# What Does an EthD-Domain Surface Ask of a Binder?

The target is an EthD domain-containing protein, and the sequence shown may be only one domain of it. Every structure and outcome here is computed; nothing has been measured in an assay.

Target: MPLKLWISREEEAEIPNFKNHEEARKYFKERYGDAFQLSEPFKVDGEQVYSYMYIVDKEKFNEMQKYMEKHNTRLINAGDPETQGFMESYQSILIFEDGRLSITH

Starting binder, a minibinder of 86 residues: GLDLADYDGEVTILLDASEVDEIREALIVFDDEKLVKRANAVSIDDDEVTFYFSETEPLTVDRAELERALAAAPDEERATVTVRAR

This is the structural model for those sequences.
Amino acid sequence: MPLKLWISREEEAEIPNFKNHEEARKYFKERYGDAFQLSEPFKVDGEQVYSYMYIVDKEKFNEMQKYMEKHNTRLINAGDPETQGFMESYQSILIFEDGRLSITH
Amino acid sequence: GLDLADYDGEVTILLDASEVDEIREALIVFDDEKLVKRANAVSIDDDEVTFYFSETEPLTVDRAELERALAAAPDEERATVTVRAR
């Protein structure tokens, strides 16, 4: 069962279509404020993809950030008991230049 | 959305990795860029590499296939590799 604070599949279906990245960013920033944070972007086939984190458990997220800094990684080891709760501490939201979304549930 | 449990096509992975045992970041591109996901976690064993997403079913690829693809990719930045989902 997903966390209550994550954007559900039903909620995602109700998100409007956006014309570009900035319009989508404003939508999420207005709704989630400081919990909506930019991470390092990617390029996919020459196109910029903006990677955002919607933070739902600030303490666990901070613990995860310390873990990632200590181990010089942005991927946690799924088998490591130290990382319990890290994956659930945020929800990944990708926004493309044309406003298309990929929300990880 | 995409049901990863039944997905059996090729995926493109943008990796920040020096080797398969040191993957620091992965962005997974499915079905000609129709779906892109950023992995939250990874598990690596002798035969398989598994990328985890929060609620979404994980994506598993053959370790040897990923090793060969990574070795063939340019070493400078994030490697772009194409492998089959398991």
């Amino acid at each position: 069962m997903p966390l209550k604070l994550w954007i559900s599949r039903e909620e995602e279906a109700e998100i409007p279509n956006f014309k570009n990245h900035e319009e989508a960013r404003k939508y999420f920033k207005e709704r989630y404020g400081d919990a909506f944070q930019l991470s390092e972007p990617f390029k996919v086939d020459g196109e910029q993809v903006y990677s955002y984190m919607y933070i739902v458990d600030k303490e666990k997220f901070n613990e995860m950030q310390k873990y990632m800094e200590k181990h010089n990684t942005r991927l946690i080891n799924a088998g490591d008991p130290e990382t319990q709760g890290f994956m659930e501490s945020y929800q990944s939201i990708l926004i493309f230049e044309d406003g298309r979304l990929s929300i990880t549930h | 959305g995409l049901d990863l449990a039944d997905y059996d096509g090729e995926v493109t992975i943008l990796l920040d990795a020096s080797e398969v045992d040191e993957i620091r970041e992965a962005l997974i591109v499915f079905d000609d860029e129709k779906l892109v996901k950023r992995a939250n976690a990874v598990s690596i064993d002798d035969d398989e590499v598994t990328f985890y997403f929060s609620e979404t079913e994980p994506l598993t690829v053959d370790r040897a296939e990923l090793e060969r693809a990574l070795a063939a990719a340019p070493d400078e930045e994030r490697a772009t590799v194409t492998v089959r989902a398991r």

Where does the binder sit? On the target, the site joins three kinds of surface. Strands offer nonpolar Phe42, Val44, Leu94 and Phe96, with polar Ser51 and Ser102 nearby. A loop from Thr73 to Ala78 exposes Leu75 and Ile76 as well as backbone that can hydrogen-bond. Around these lie Trp6, Met87 and His105. Charge is mixed: Glu40 and Asp45 are acidic, Arg74 and Arg100 basic.

The binder answers mainly with strands 2 and 3 and the loop after strand 4. Each candidate below is compared with the template, the best design so far, and replaces it only if it ranks better.

## The binder's central strands

What happens if a residue on strand 3 becomes proline: Val36→Pro?

Result: predicted binding is essentially unchanged, and the template stays as it was. The template's Val36 packs against the target's Leu94 and Phe96, and its backbone hydrogen-bonds to Ser102. Pro36 loses Leu94 but keeps the other two contacts, while the binder's neighboring Leu35 picks up Phe96 and Arg100. Proline is also nonpolar, which may be why the swap costs so little.

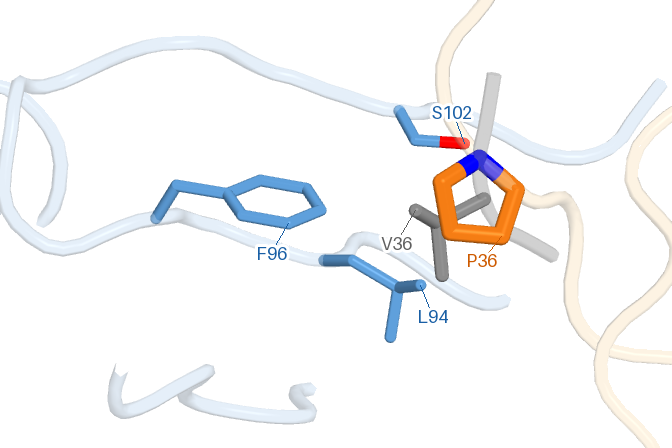
Close-up of Val36→Pro with the target's Leu94, Phe96 and Ser102; the old side chain is gray, the new one orange and the target blue. In every panel, a dashed line is a polar contact in that particular model; some don't hold up in repeat predictions, and the text doesn't count them.

Further along strand 3, does position 40 prefer a polar side chain or a plain one? The candidate is Asn40→Ala.

Result: the candidate ranks better and becomes the template. The listed contacts are the same before and after: position 40 pairs backbone to backbone with the target's Ile76 and packs against Met87. The contacts alone don't explain the gain. One inference is that small, nonpolar Ala suits Met87 better than polar Asn, which makes no side-chain hydrogen bond here.

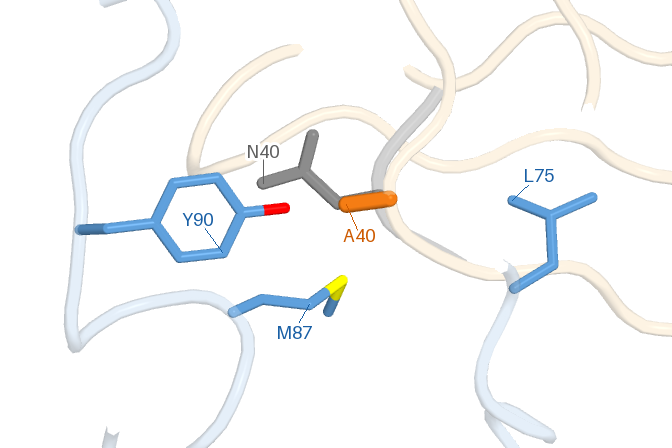
Close-up of Asn40→Ala with the target's Leu75, Met87 and Tyr90.

Can two alanines on adjacent strands take polar replacements? This candidate joins Ala26→His + Ala40→Ser.

Result: it is far inferior by the score, so the template is kept. In the template, Ala26 only grazes the target's Phe42 and Leu75, while Ala40 holds its places at Ile76 and Met87. With both changes the model finds no pose it trusts, so no new contacts can be read. His is much bulkier than Ala and may crowd position 26, but the pair doesn't show which change does the harm.

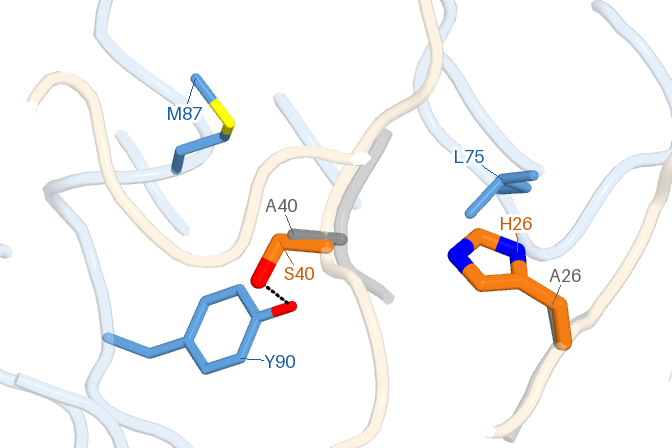
Close-up of Ala40→Ser and Ala26→His with the target's Leu75, Met87 and Tyr90.

## From the Arg100 corner to Thr104

What if one change falls away from the target and another at its edge? The candidate is Glu19→Gly + Lys34→Arg, on strand 1 and at the start of strand 3.

Result: predicted binding is improved, and both changes are carried forward. Residue 19 has no steady contact with the target before or after. Lys34 hardly meets Arg100, whereas Arg34 forms salt bridges with the target's Glu47 and Asp98, and its backbone hydrogen-bonds to Arg100. Arg's positive charge plausibly suits those two acids, even with Arg100's like charge close by. Still, the changes were tested together, so neither can claim the gain.

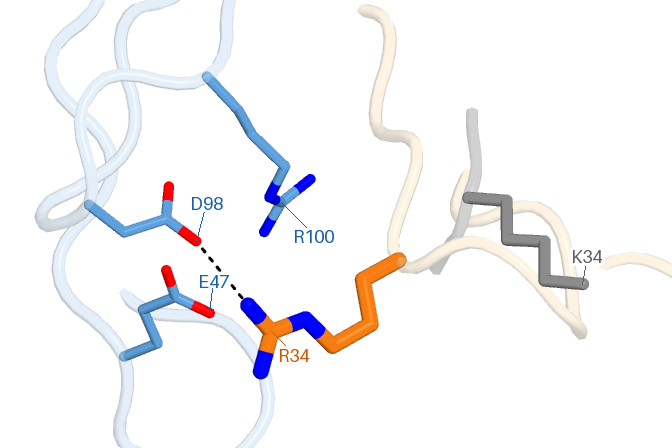
Close-up of Lys34→Arg with the target's Glu47, Asp98 and Arg100.

Can four changes at once help, two of them swapping a nonpolar residue for an acid? Consider Leu4→Ala + Leu27→Glu + Lys37→Arg + Phe53→Asp.

Result: the candidate ranks better, and all four changes enter the template. Residue 4 never touches the target steadily. Glu27 packs against Phe42, as Leu27 did. Arg37 gains a hydrogen bond to Ser102, and Asp53 gains one to Thr104, where Lys37 and Phe53 had made only slight contact. Polar side chains plausibly suit this hydroxyl-bearing edge, though the gain belongs to the set. Not everything improves: Arg34 loses its salt bridge with Asp98.

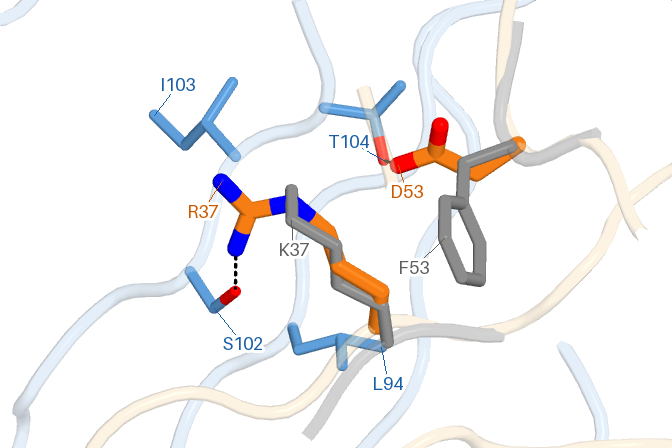
Close-up of Lys37→Arg and Phe53→Asp with the target's Leu94, Ser102, Ile103 and Thr104.

## The Leu75 loop and the Glu88 edge

Would aromatic rings on strands 2 and 3 find useful partners? The candidate is Arg24→Phe + Ala40→His.

Result: this is a large predicted loss, and the template stands. Yet the contacts look richer. Phe24 packs against the target's Asn72 and Thr73, where Arg24 met only Thr73, and keeps the backbone pairing with Arg74 and Leu75. His40 keeps Ile76 and Met87 and adds Trp6 and Tyr90. Only the binder's Asp53 loses out, dropping its hydrogen bond to Thr104. The contacts don't explain so large a fall.

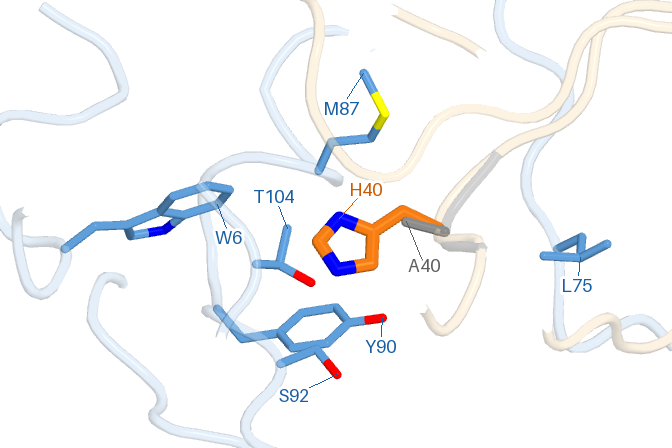
Close-up of Ala40→His with the target's Trp6, Leu75, Met87, Tyr90, Ser92 and Thr104.

What if position 26 turns aromatic while an acid in the loop after strand 4 is replaced? Here the candidate is Ala26→Phe + Glu55→His.

Result: the candidate ranks far worse and is dropped. The template's Glu55 packs against the target's Glu88 despite their matching negative charges, so removing that charge might have seemed helpful. Instead, the model loses confidence in the whole pose. Phe, like His earlier, is far larger than Ala at position 26, and crowding there is a plausible cause, though the pair leaves it unproven.

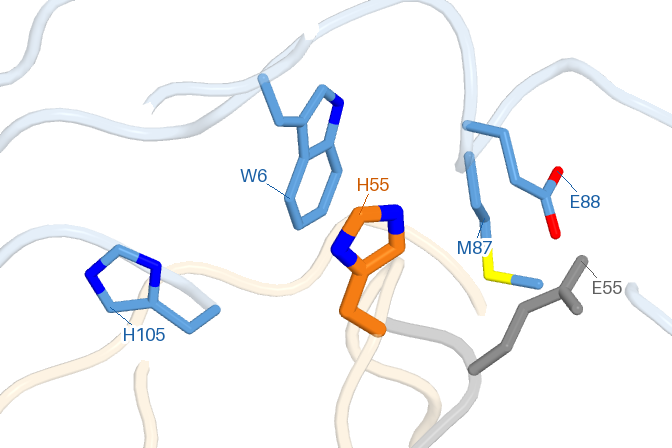
Close-up of Glu55→His with the target's Trp6, Met87, Glu88 and His105.

How much do the binder's nonpolar strand residues matter? One candidate alters four positions: Ile23→Ala + Leu35→Ala + Val42→Gln + Thr56→Met.

Result: predicted binding is greatly reduced, and the template is retained. In the template, Ile23 and Val42 both pack against the target's Leu75, Leu35 just touches Ser102, and Thr56's side chain hydrogen-bonds to the backbone of His105. The variant has no reliable pose. Weaker nonpolar cover over Leu75 is a reasonable suspect, but four changes together can't be separated.

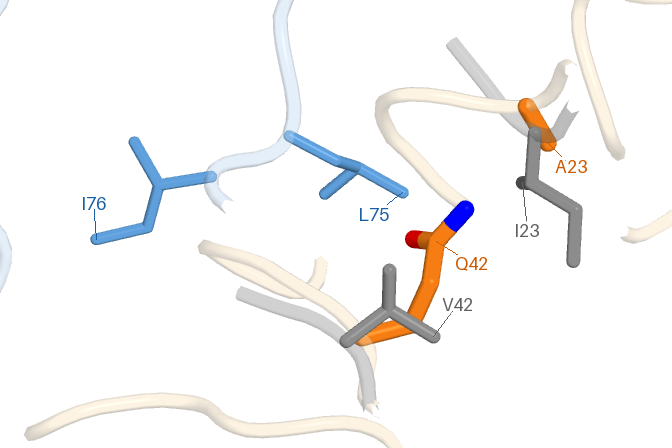
Close-up of Val42→Gln and Ile23→Ala, laid onto the earlier design's pose, with the target's Leu75 and Ile76.

## Along strand 3

Can a large ring at a lightly used position gain ground? Try Ala39→Trp.

Result: the candidate is far inferior by the score, and the template remains. Ala39 merely brushes the target's Leu75, and so does Trp39, for all its size. Meanwhile, contacts from the binder's Gly1 to His105, Asp53 to Thr104 and Glu55 to Glu88 disappear. Those losses accompany the drop, but the contacts don't show how Trp39 causes them.

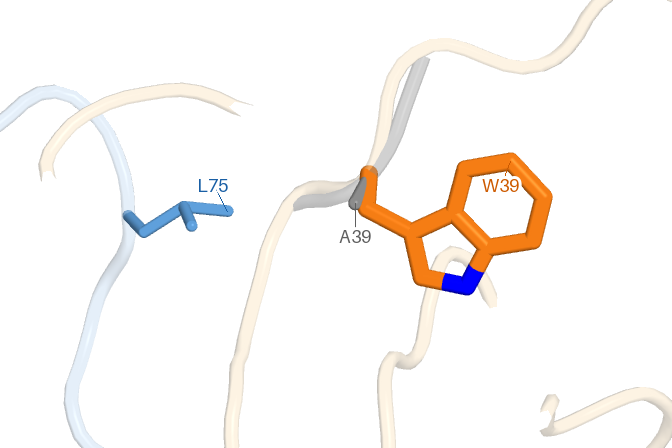
Close-up of Ala39→Trp with the target's Leu75.

If Ala suits position 40, would a larger nonpolar side chain suit it more? The candidate is Ala40→Ile.

Result: it ranks worse, so Ala40 stays. Ile40 retains the backbone pairing with the target's Ile76 and the packing against Met87, and even adds Tyr90. More contact doesn't bring a better prediction here; the extra bulk may cost more than it returns.

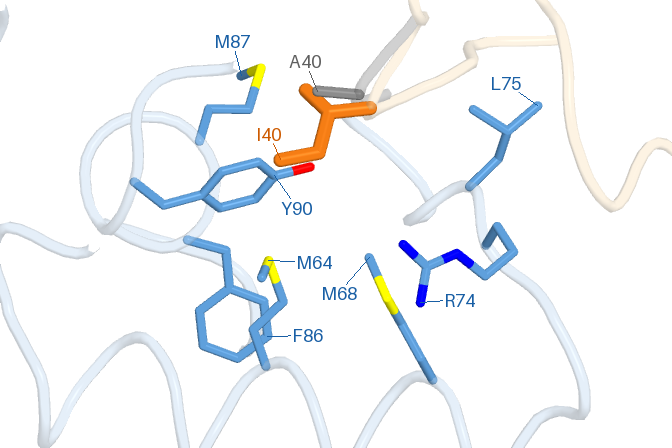
Close-up of Ala40→Ile with the target's Met64, Met68, Arg74, Leu75, Phe86, Met87 and Tyr90.

And next door, is there room for two more carbons? The candidate is Ala41→Val.

Result: a large predicted loss follows from this single change, and the template is unchanged. Ala41 packs against the target's Ile76, Ala78 and Met87. With Val41 the model offers no dependable pose. Since Val is also nonpolar, size is the likelier problem.

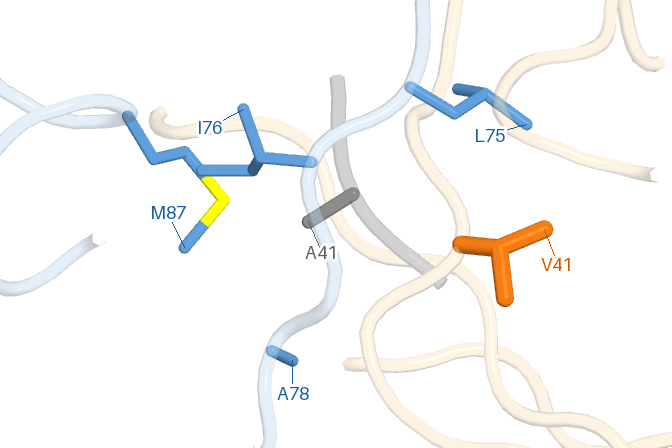
Close-up of Ala41→Val, laid onto the earlier design's pose, with the target's Leu75, Ile76, Ala78 and Met87.

Could an aromatic residue replace a charged one facing Phe42? The candidate is Arg38→Tyr.

Result: predicted binding falls sharply, and Arg38 is kept. The template's Arg38 does several jobs: its side chain hydrogen-bonds to Ser51 and to the backbone of Glu40, and it packs against Phe42, all despite the like charge of Arg74. Tyr38 leaves no pose to trust. Tyr lacks Arg's positive charge and has fewer hydrogen-bonding groups, so it probably can't fill all these roles.

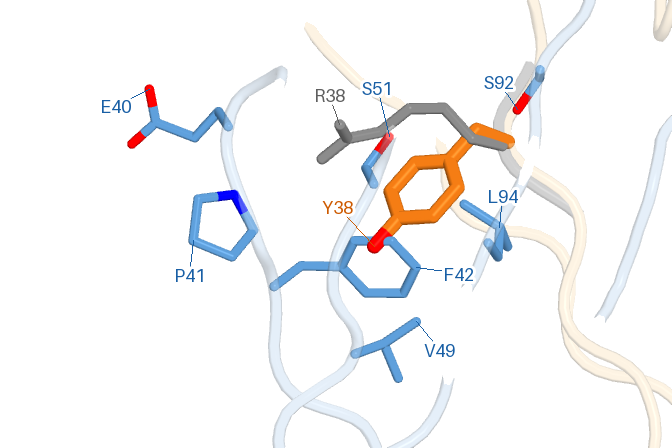
Close-up of Arg38→Tyr, laid onto the earlier design's pose, with the target's Glu40, Pro41, Phe42, Val49, Ser51, Ser92 and Leu94.

What if strand 3 is altered at three places and the nearby loop at one? The candidate is Val36→Ile + Ala40→Gln + Ala41→Tyr + Asp53→Glu.

Result: the candidate ranks far worse, and the template holds. The binder settles in a different pose. Ile36 now meets the target's Ile76 and Ala78, Gln40 reaches Ser51, Ser92 and Leu94, and Tyr41 packs against Val44, Leu94, Phe96 and Ser102. Glu53 has no steady contact, so Asp53's bond to Thr104 is gone. Tyr is much larger than Ala41, which may help displace the strand, but no single change can be blamed.

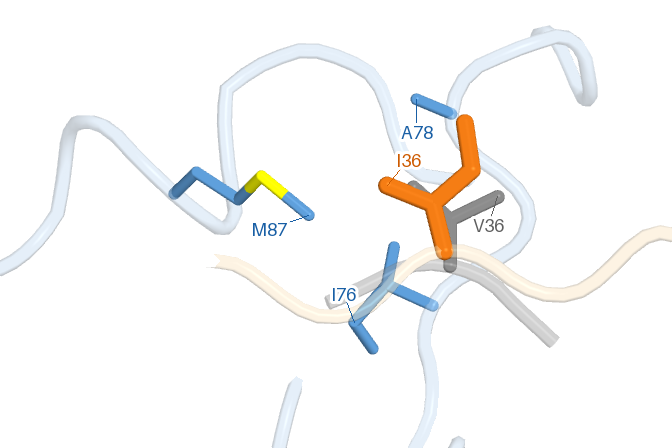
Close-up of Val36→Ile, with the old binder laid onto the new pose, and the target's Ile76, Ala78 and Met87.

Does Leu fare differently at position 41 when position 37 loses its side chain? The candidate is Arg37→Gly + Ala41→Leu.

Result: it is far inferior by the score and goes no further. Gly37 can't make Arg37's side-chain hydrogen bond to the target's Ser102, and Leu41 puts more bulk where Ala41 meets Ile76, Ala78 and Met87. No trustworthy pose emerges. The added size at 41 is again a plausible cause, with the share due to Gly37 unknown.

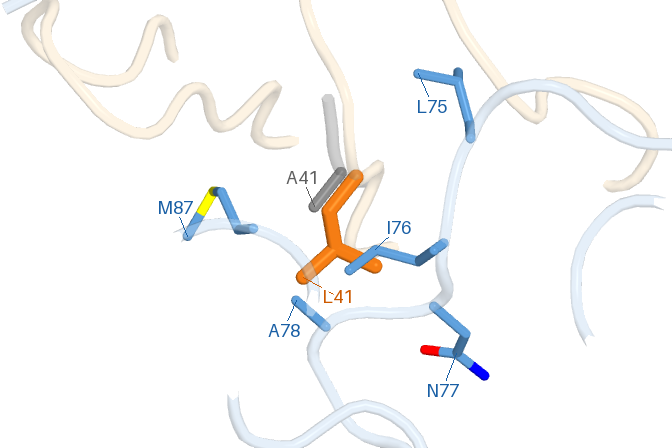
Close-up of Ala41→Leu, laid onto the earlier design's pose, with the target's Leu75, Ile76, Asn77, Ala78 and Met87.

Would a full aromatic ring do better at position 40? The candidate is Ala40→Phe.

Result: there is a large predicted loss, and Ala40 remains in the template. Phe40 keeps the target's Ile76 and Met87 and reaches Met64, Phe86 and Tyr90 as well. The binder's Tyr52, however, no longer packs against Met87. As with Ile, added bulk buys contacts without improving the prediction.

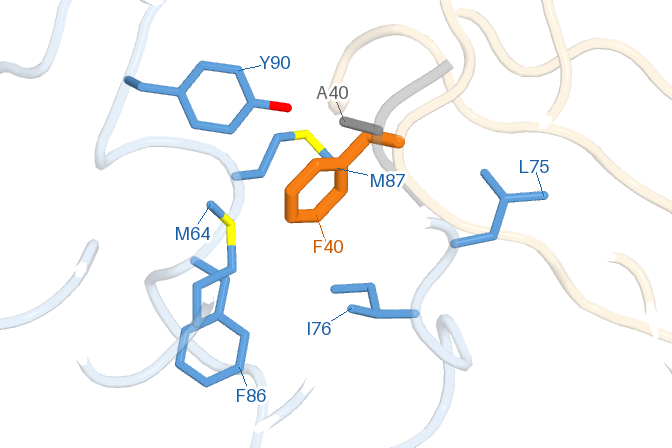
Close-up of Ala40→Phe with the target's Met64, Leu75, Ile76, Phe86, Met87 and Tyr90.

## Around Phe42, Val44 and Thr104

Can strand 1 give up a little length while strand 2 reverses a charge? The candidate is Leu14→Val + Glu27→Lys.

Result: the candidate ranks far worse, leaving the template in place. Leu14 packs against the target's Val44, whereas the shorter Val14 has no steady contact. Lys27 still packs against Phe42, as Glu27 does. The lost nonpolar contact at Val44 may contribute, but the charge reversal was tested alongside it.

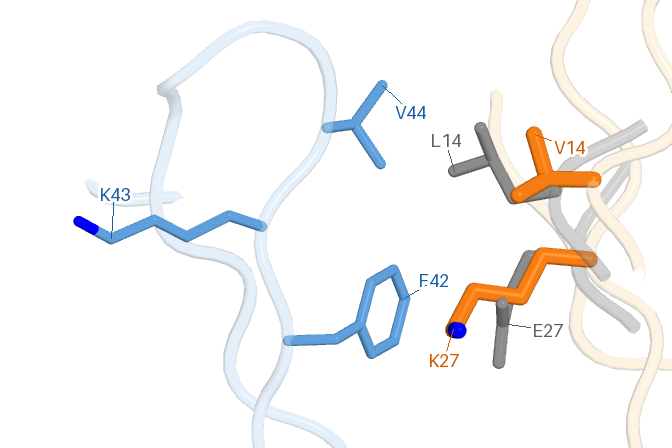
Close-up of Glu27→Lys and Leu14→Val with the target's Phe42, Lys43 and Val44.

Does the loop need its acid beside Thr104? The candidate is Asp53→Met.

Result: predicted binding stays about level, so the template keeps Asp53. Met53 only grazes Thr104 and loses Asp53's hydrogen bond. The backbone pairing between the binder's Gly1 and His105 also goes, while the binder's Asp3 gains a salt bridge with the target's Arg9. That new charge pairing may offset the losses.

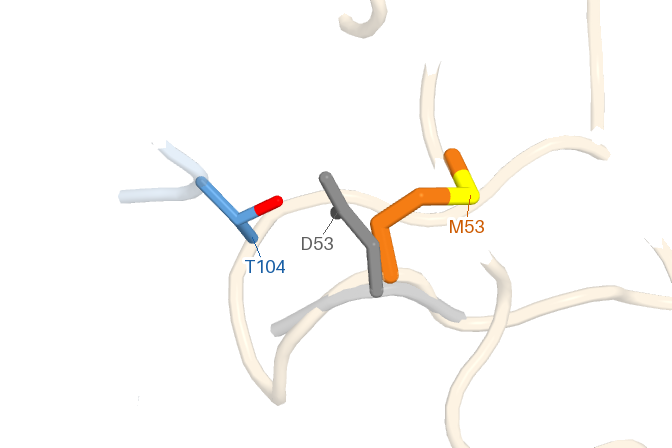
Close-up of Asp53→Met with the target's Thr104.

The best design overall is therefore the template that carries Leu4→Ala, Glu19→Gly, Leu27→Glu, Lys34→Arg, Lys37→Arg, Asn40→Ala and Phe53→Asp. It ranks far better than the starting binder, with a confidently predicted interface.

Final binder: GLDAADYDGEVTILLDASGVDEIREAEIVFDDERLVRRAAAVSIDDDEVTFYDSETEPLTVDRAELERALAAAPDEERATVTVRAR

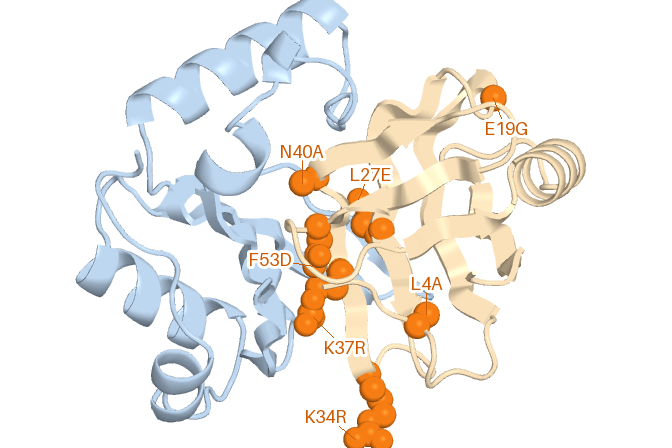
The whole final complex, with the target pale blue, the binder pale orange and the side chains that differ from the start shown as orange spheres.

## What this target wants from a binder

The predictions favor a closely fitted strand 3. Position 40 wants a small, nonpolar side chain beside Met87: Ala beats Asn, while Ile and Phe alone rank lower despite touching more. Position 41 also favors Ala. Val alone is costly there, and Leu and Tyr fail in combinations. Position 39 doesn't welcome Trp, and position 26 looks similarly intolerant of bulk, though His and Phe were each tested there with a partner.

Arg38 is worth keeping for its ties to Ser51, Glu40 and Phe42. Nonpolar Ile23 and Val42 cover Leu75, and Leu14 meets Val44; losses there coincide with poor predictions, but only in combined changes. Position 36 accepts Val or Pro about equally.

At the polar edge, Arg34, Arg37 and Asp53 arrive in improved sets, so their separate worth is unsettled. Arg34's salt bridges are absent from the final model, and Asp53 can become Met at little predicted cost.

What should a designer avoid? Chiefly, filling the tight places along strand 3 just to gain contacts. Here, the predictions reward fit over contact.